Antibody mutations at the C-terminal tail of a MoaD/ThiS family protein

A leucine near the end of the target, a bacterial MoaD/ThiS family protein, sits among heavy- and light-chain side chains in the starting model of its complex with an antibody Fv. All structures here are computed, and every verdict on binding comes from a prediction about the interface, not from a measurement.

Target sequence: MPAVRVVLRGEFKRLAGGKGELTIDLPEGGTAQMLLERVAPLCGSAFAAKVLTHDGRIMHGVSIFLNGRELDTGGTLPSRTVIPGGQVEIMRLSAS

Starting Fv: VH: QVQLQQPGTELVNPGASLKMSCKTSGYTFTDNPMHWVKQTPGQGLEWIGAIFPEASLTSYSQKFKGKATLTTDTSSSTAYMQLSSLTSEDSAVYYCARNGDAAMDYWGQGTSVTVSS VL: QIVLTQSPSSLAVSVGEKVTLSCKSSQSLYDDYYQKNSLAWYQQKSGRSPKLLLHWASTRASGVPDRFTGSGSGTDFTLTISSVKAEDLAVYYCQQSYDKPFTFGGGTKLEIK

Predicted starting complex, target first:
Amino acid sequence: MPAVRVVLRGEFKRLAGGKGELTIDLPEGGTAQMLLERVAPLCGSAFAAKVLTHDGRIMHGVSIFLNGRELDTGGTLPSRTVIPGGQVEIMRLSAS
Amino acid sequence: QVQLQQPGTELVNPGASLKMSCKTSGYTFTDNPMHWVKQTPGQGLEWIGAIFPEASLTSYSQKFKGKATLTTDTSSSTAYMQLSSLTSEDSAVYYCARNGDAAMDYWGQGTSVTVSS
Amino acid sequence: QIVLTQSPSSLAVSVGEKVTLSCKSSQSLYDDYYQKNSLAWYQQKSGRSPKLLLHWASTRASGVPDRFTGSGSGTDFTLTISSVKAEDLAVYYCQQSYDKPFTFGGGTKLEIK
């Protein structure tokens, strides 16, 4: 199972109590949605409430970067993007 | 008090590249993403993209991918935008604008770019 | 992408009149988490950069006079100037930060007679 290094930036690092990095094991074919479902419970309820909706979807306005490149829909939702491994960074561009 | 300073005018040749600056003061530069906005009479205001200075993470409007490159120099509290392969369609006023609370709360005075024919 | 449609495109009023400017969004701007609408209003005077008037649809930015008010929710938003002053001559833009790419309305030009 590929390991994904998750880096929390800005507001998300603060919400996670200053924890800025995690390593998440993601099954082959695992998506950004699955990644954030595994990250959220590890970072406390304040973080979880700003990253996922109450029904578990990625909040709009969450910016996700894979190896420094923003996951862009281009007609495809970021939540469906397969994360093969590497580094994922998470921040919110708007609204502090 | 927050200030964003941009050069006023750039006259450039077609096919060239241009790197313009946005020098900030009055706040901690790495606390806020910086937006870039293009203004033309025909297209109005268009969001180009944003950079988060702490990690140099960039987000671009699809329209401006490959045209604009956003960078920062944290030691000088300065954001930069480079425009490549300039054409007459790139003639516009370009603003830097600080990310605030669901808005762009402070704007530079804008750089007027003219690409000569 | 989210389209913002502003109306009217221009208008001319006298000092002291009440002005109402419309901004309509192609989809809801209501943020369930913040329970607010991700809409801003800017004033741009000729030869100047935009200046933030309102964010979260109805919250005035620092130093903005209370004659500027914002209202609306979801897809329909209004900027109201309760008693226009000569210095209010400008183009007014709405802008959404709900989803990328962030987009602006086409603007409303306010002229003073």

Numbering is sequential along each chain. Antibody residues are marked heavy or light, and unmarked residues belong to the target. The leucine is L93, in the tail from R92 to S96, and it touches heavy P33, H35, W47 and A50 and light F102. Nearby, CDR-H2 covers the strand residues R9, F65, E89 and M91, while the light chain reaches K50, M59, H60 and E70. Each design is made from the baseline, the best so far, and compared with it.

The first design is heavy F52L + heavy D101P + light F102I. Heavy F52 rests on M91, heavy D101 grazes S96, and light F102 touches L93. The ranking is essentially unchanged, and the baseline stays. Heavy L52 reaches R9 as well as M91, light I102 lets go of L93, and light S97 gains a hydrogen bond to the S94 backbone. Neither aromatic ring appears essential, though gains and losses may cancel.

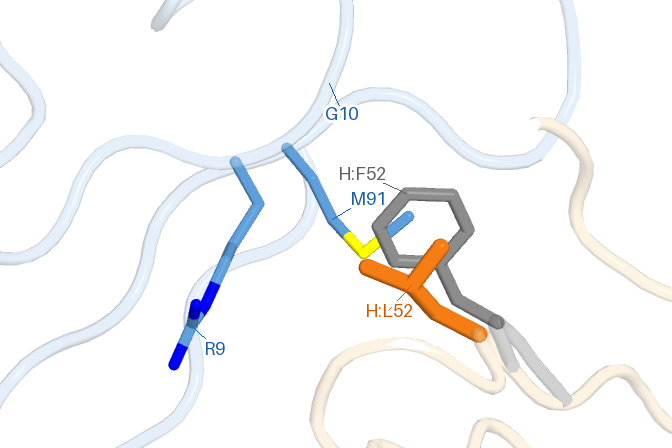
Heavy F52L beside R9 and M91, with the old side chain gray, the new one orange and target residues blue. In every panel, a dashed line is a polar contact in that particular model; the text follows the consensus of the predictions, so the two can differ.

Heavy N99D + light K100L + light F102L replaces a hydrogen bond to the L93 backbone, a lysine bonded to S63 and E70, and a ring against L93, respectively. The predicted effect is strongly negative. No reliable pose emerges, so the new contacts are unknown. Adding an acid and removing a base may suit the surface near the acidic E70 poorly, but the mutations cannot be separated.

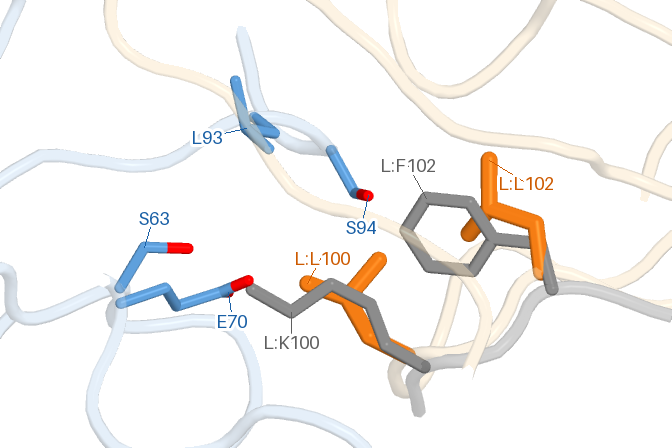
Light K100L + light F102L near S63, E70 and L93.

Heavy L57Y alone changes the leucine lying across F65, E89 and M91. This design ranks far lower. The tyrosine keeps those neighbours, adds G68 and hydrogen-bonds to E89, while light D31 loses H60. The local contacts do not explain the drop, although a bulky ring on the strands might shift how the whole Fv sits.

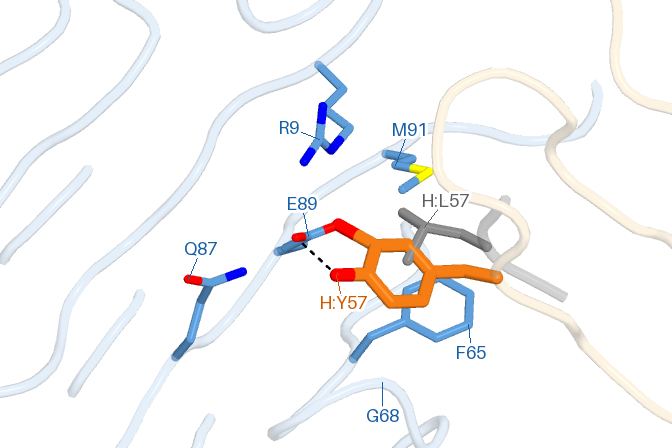
Heavy L57Y among F65, G68, E89 and M91.

Light F102L, now by itself, shrinks the side chain that meets L93. The modelled interface holds level, and the baseline is retained. The leucine makes no lasting target contact, and heavy W47 and A50 also leave L93, but light Y33 picks up E11 and R92. The ring seems dispensable, which points to heavy N99D or light K100L in the earlier triple mutant.

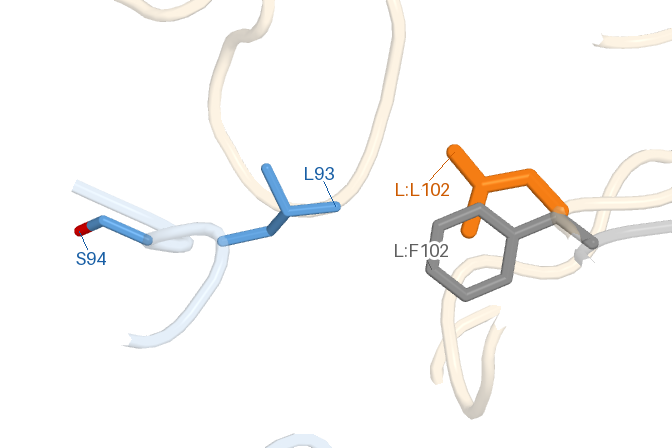
Light F102L next to L93 and S94.

Next is heavy L57F + heavy D101E + light Y33K. Heavy L57 covers the strands, heavy D101 brushes S96, and light Y33 lies against A49, K50 and M59. The combination is predicted to destabilize the complex severely, and the Fv cannot be placed with confidence. A ring at heavy 57 is again suspect, as is a positive charge introduced beside K50.

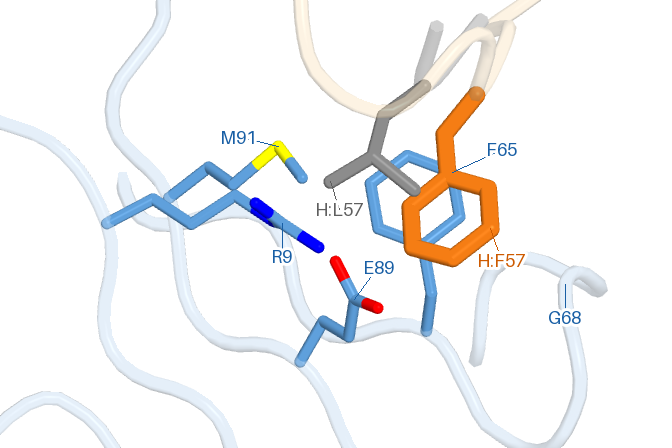
Heavy L57F near F65, E89 and M91.

Heavy F52W + heavy L57I + light Y98F alters residues touching M91, the strand patch and H60, in that order. The result is inferior by the score. Heavy W52 extends to L93, heavy I57 keeps the leucine's partners, and light F98 stays on H60 with a backbone hydrogen bond, while light D31 leaves H60. Added bulk or branching in CDR-H2 may fit less well, but the contacts identify no clear cause.

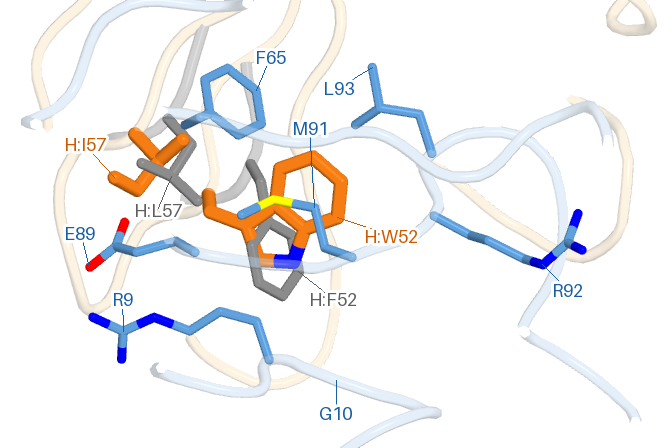
Heavy L57I + heavy F52W near F65, E89, M91 and L93.

Heavy P33V + heavy N99T + heavy A102G lies along the tail, where heavy P33 touches L93, heavy N99 bonds to its backbone, and heavy A102 just reaches S94. The modelled interface improves, and this becomes the baseline. Heavy V33 keeps L93, heavy T99 meets A95, and heavy G102 forms a backbone-to-backbone hydrogen bond with S94. Light Y33 and Y34 also gain contact with E11. The tail may now settle closer against CDR-H3, though no single mutation can take the credit.

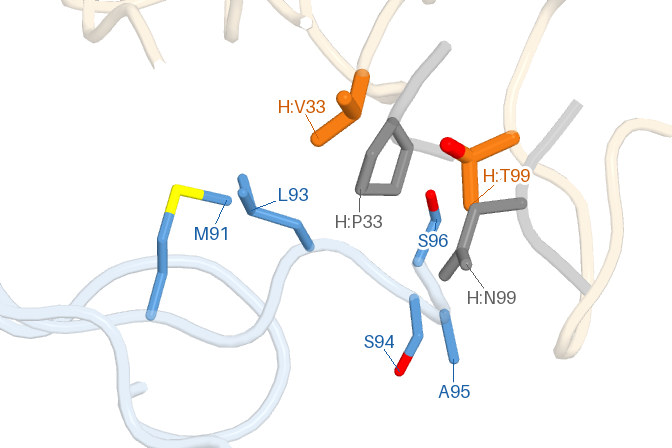
Heavy N99T + heavy P33V along the tail from L93 to S96.

In heavy A55G + heavy D101S + light Y98F, heavy A55 only skims R9 and E89, heavy D101 skims S94 and A95, and light Y98 holds H60 by its ring and backbone. The predicted effect is neutral, so none is carried forward. Heavy G55 remains peripheral, heavy S101 has no stable contact, and light F98 holds H60 as before. The tyrosine hydroxyl probably contributes little.

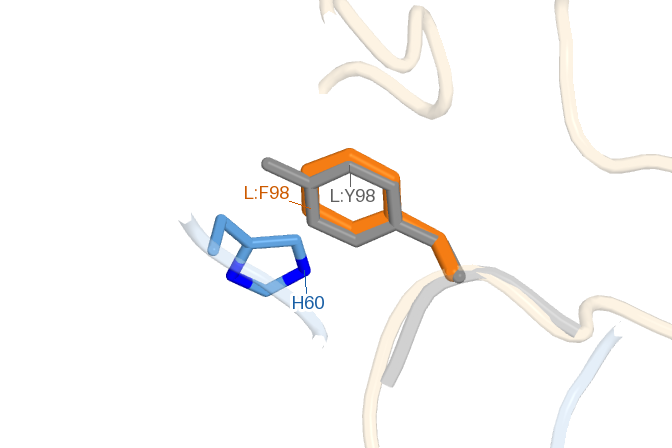
Light Y98F beside H60.

Light K100N replaces a lysine that hydrogen-bonds to S63, forms a salt bridge with E70 and touches L93. It ranks lower. The asparagine hydrogen-bonds to E70 and meets T73, but the charge pair is gone, along with the S63 and L93 contacts. New backbone bonds from heavy T58 to G68 and E70 do not compensate. Lysine likely suits this spot by combining a positive tip with a long nonpolar stem.

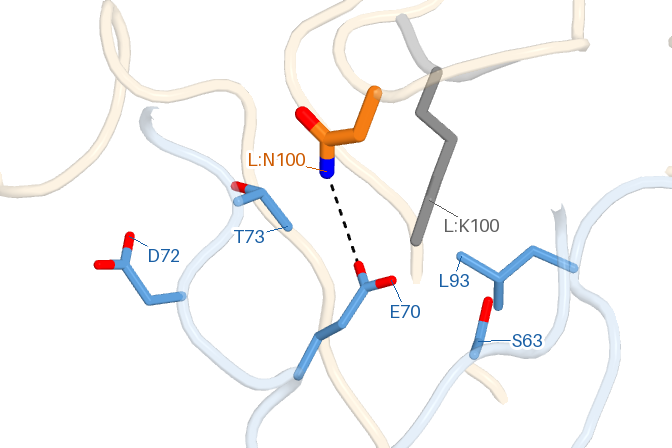
Light K100N among S63, E70, T73 and L93.

Heavy L57F + heavy G102N + light Y98Q changes the leucine on F65 and E89, the glycine bonded to S94, and the ring on H60. The modelled interface deteriorates sharply. Heavy F57 spreads onto G68 and M91, heavy N102 retains the backbone bond, and light Q98 nearly loses H60. Light Y33 and Y34 also leave E11. Both the ring added over the strands and the ring removed from H60 are plausible causes.

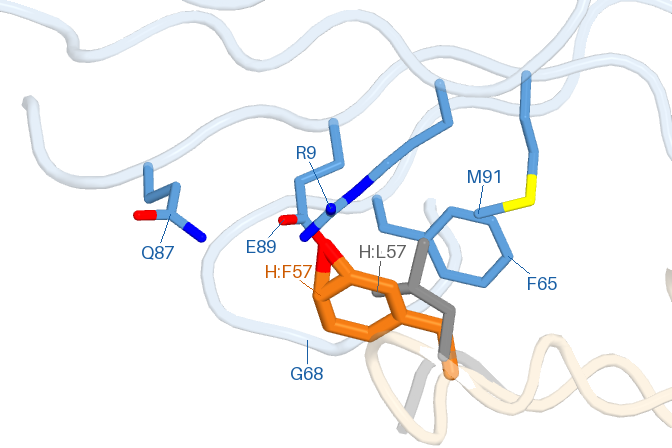
Heavy L57F near F65, G68, E89 and M91.

Then comes heavy F52D + light Y34F + light Q35K. Heavy F52 lies against R9 and M91, light Y34 hydrogen-bonds to E11 and R92 and touches A95, and light Q35 has no regular partner. The set is predicted to destabilize the complex. Heavy D52 keeps only M91, forming no salt bridge with R9, light F34 is left grazing R92, and light K35 finds nothing. The lost hydroxyl likely matters, though a charge beside the nonpolar M91 could also be costly.

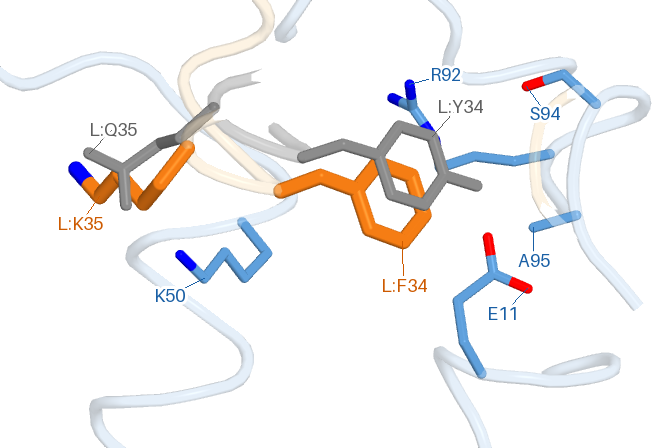
Light Y34F + light Q35K near E11, R92 and A95.

Heavy T99I changes only the threonine touching A95. The mutation is predicted to stabilize the complex and enters the baseline. Isoleucine covers both S94 and A95, and heavy H35 gains a hydrogen bond to the L93 backbone. A larger nonpolar side chain probably fills the space beside these small residues better and steadies the tail.

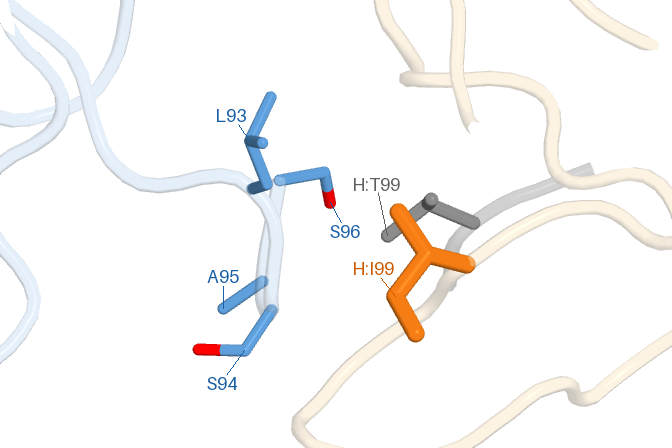
Heavy T99I beside L93, S94 and A95.

Heavy D31A + heavy S59P + light Y98R affects a marginal contact with S96, a hydrogen bond to E70, and the ring on H60. The design is far inferior by the score. Heavy A31 stays marginal, heavy P59 trades E70 for F65 and L93, and light R98 adds a hydrogen bond to H60. Heavy V33 slips off L93. Proline cannot donate a hydrogen bond and may distort CDR-H2, although the arginine may share the blame.

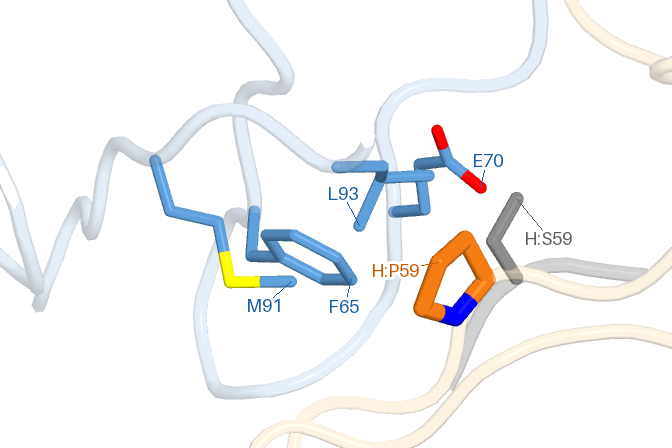
Heavy S59P among F65, E70 and L93.

With heavy L57F + heavy T58I + light D99A, heavy L57 starts on F65, G68 and E89, heavy T58 at the fringe of F65 and E70, and light D99 against H60. The predicted effect is heavily negative. Heavy F57 adds M91, heavy I58 remains at the fringe, and light A99 hardly reaches H60. Heavy V33 loses L93, and light Y33 loses M59. The pattern again suggests that a ring at heavy 57 unsettles the pose, though only the tyrosine is tested alone.

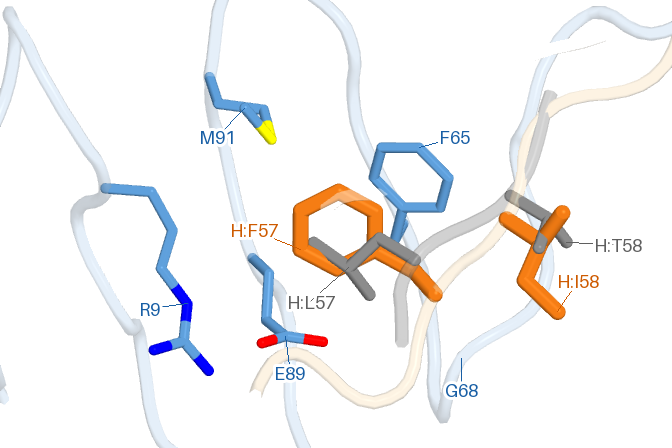
Heavy L57F + heavy T58I near F65, G68, E89 and M91.

Heavy D31E + heavy N32Y + heavy F52L changes two residues that only brush S96 and the ring on R9 and M91. It ranks higher and takes over as the baseline. Heavy E31 stays peripheral, heavy Y32 rests against S96, and heavy L52 keeps R9 and M91. Heavy V33 exchanges its L93 contact for a backbone hydrogen bond to S96, and heavy E54 forms a salt bridge with R9. The tyrosine may cap the tail while the leucine makes room for that bridge, but neither is tested separately.

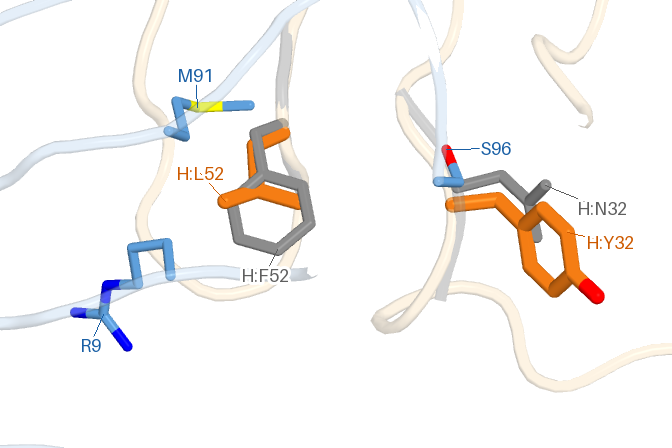
Heavy F52L + heavy N32Y near R9, M91 and S96.

Heavy S59N enlarges a serine that hydrogen-bonds to E70 and touches L93. The modelled interface deteriorates. The asparagine keeps both interactions and presses more closely on E70, and light Y33 gains a hydrogen bond to E11. These contacts leave the decline unexplained, though the space may simply favor a smaller side chain.

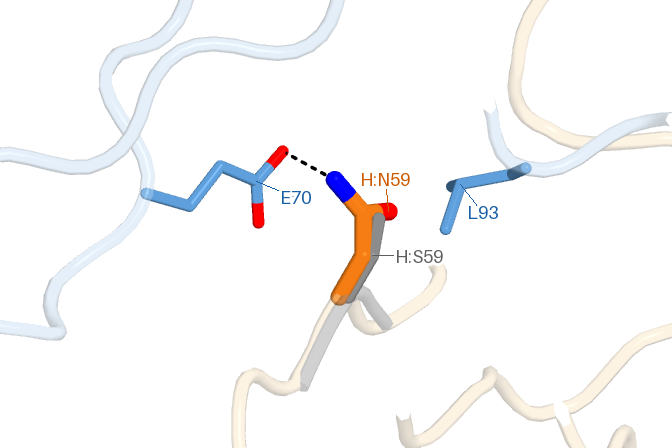
Heavy S59N beside E70 and L93.

The best design overall is heavy D31E + N32Y + P33V + F52L + N99I + A102G, with the light chain unchanged. It ranks far above the start, and its interface is predicted with confidence.

Final Fv: VH: QVQLQQPGTELVNPGASLKMSCKTSGYTFTEYVMHWVKQTPGQGLEWIGAILPEASLTSYSQKFKGKATLTTDTSSSTAYMQLSSLTSEDSAVYYCARIGDGAMDYWGQGTSVTVSS VL: QIVLTQSPSSLAVSVGEKVTLSCKSSQSLYDDYYQKNSLAWYQQKSGRSPKLLLHWASTRASGVPDRFTGSGSGTDFTLTISSVKAEDLAVYYCQQSYDKPFTFGGGTKLEIK

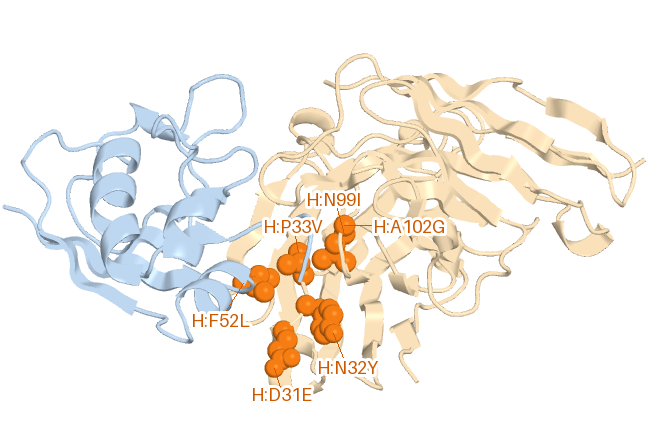
The final complex, with the target pale blue, the Fv pale orange and the side chains that differ from the start as orange spheres.

The predictions favor an antibody that holds the tail along its length. Heavy H35, V33, I99, G100 and G102 hydrogen-bond to the stretch from L93 to S96, mostly through their own backbones, and heavy Y32 covers its end. The nonpolar isoleucine at heavy 99 is the one gain traced to a single mutation. Over the strands, the models favor leucine at heavy 57 and accommodate it at heavy 52, with the acid of heavy E54 facing R9. E70 is best served by the small hydroxyl of heavy S59 and the positive charge of light K100.

On the light side, the preferred arrangement keeps Y33 against F12, L15, K50 and M59, the hydroxyl of Y34 at E11 and R92, and an aromatic residue at light 98 on H60, although that evidence comes from combined mutations. Heavy 55, heavy 101 and light 102 look tolerant of the changes tried. The predictions argue against aromatic rings at heavy 57, asparagine or proline at heavy 59, and removing the charge at light 100, even where the replacement makes new contacts.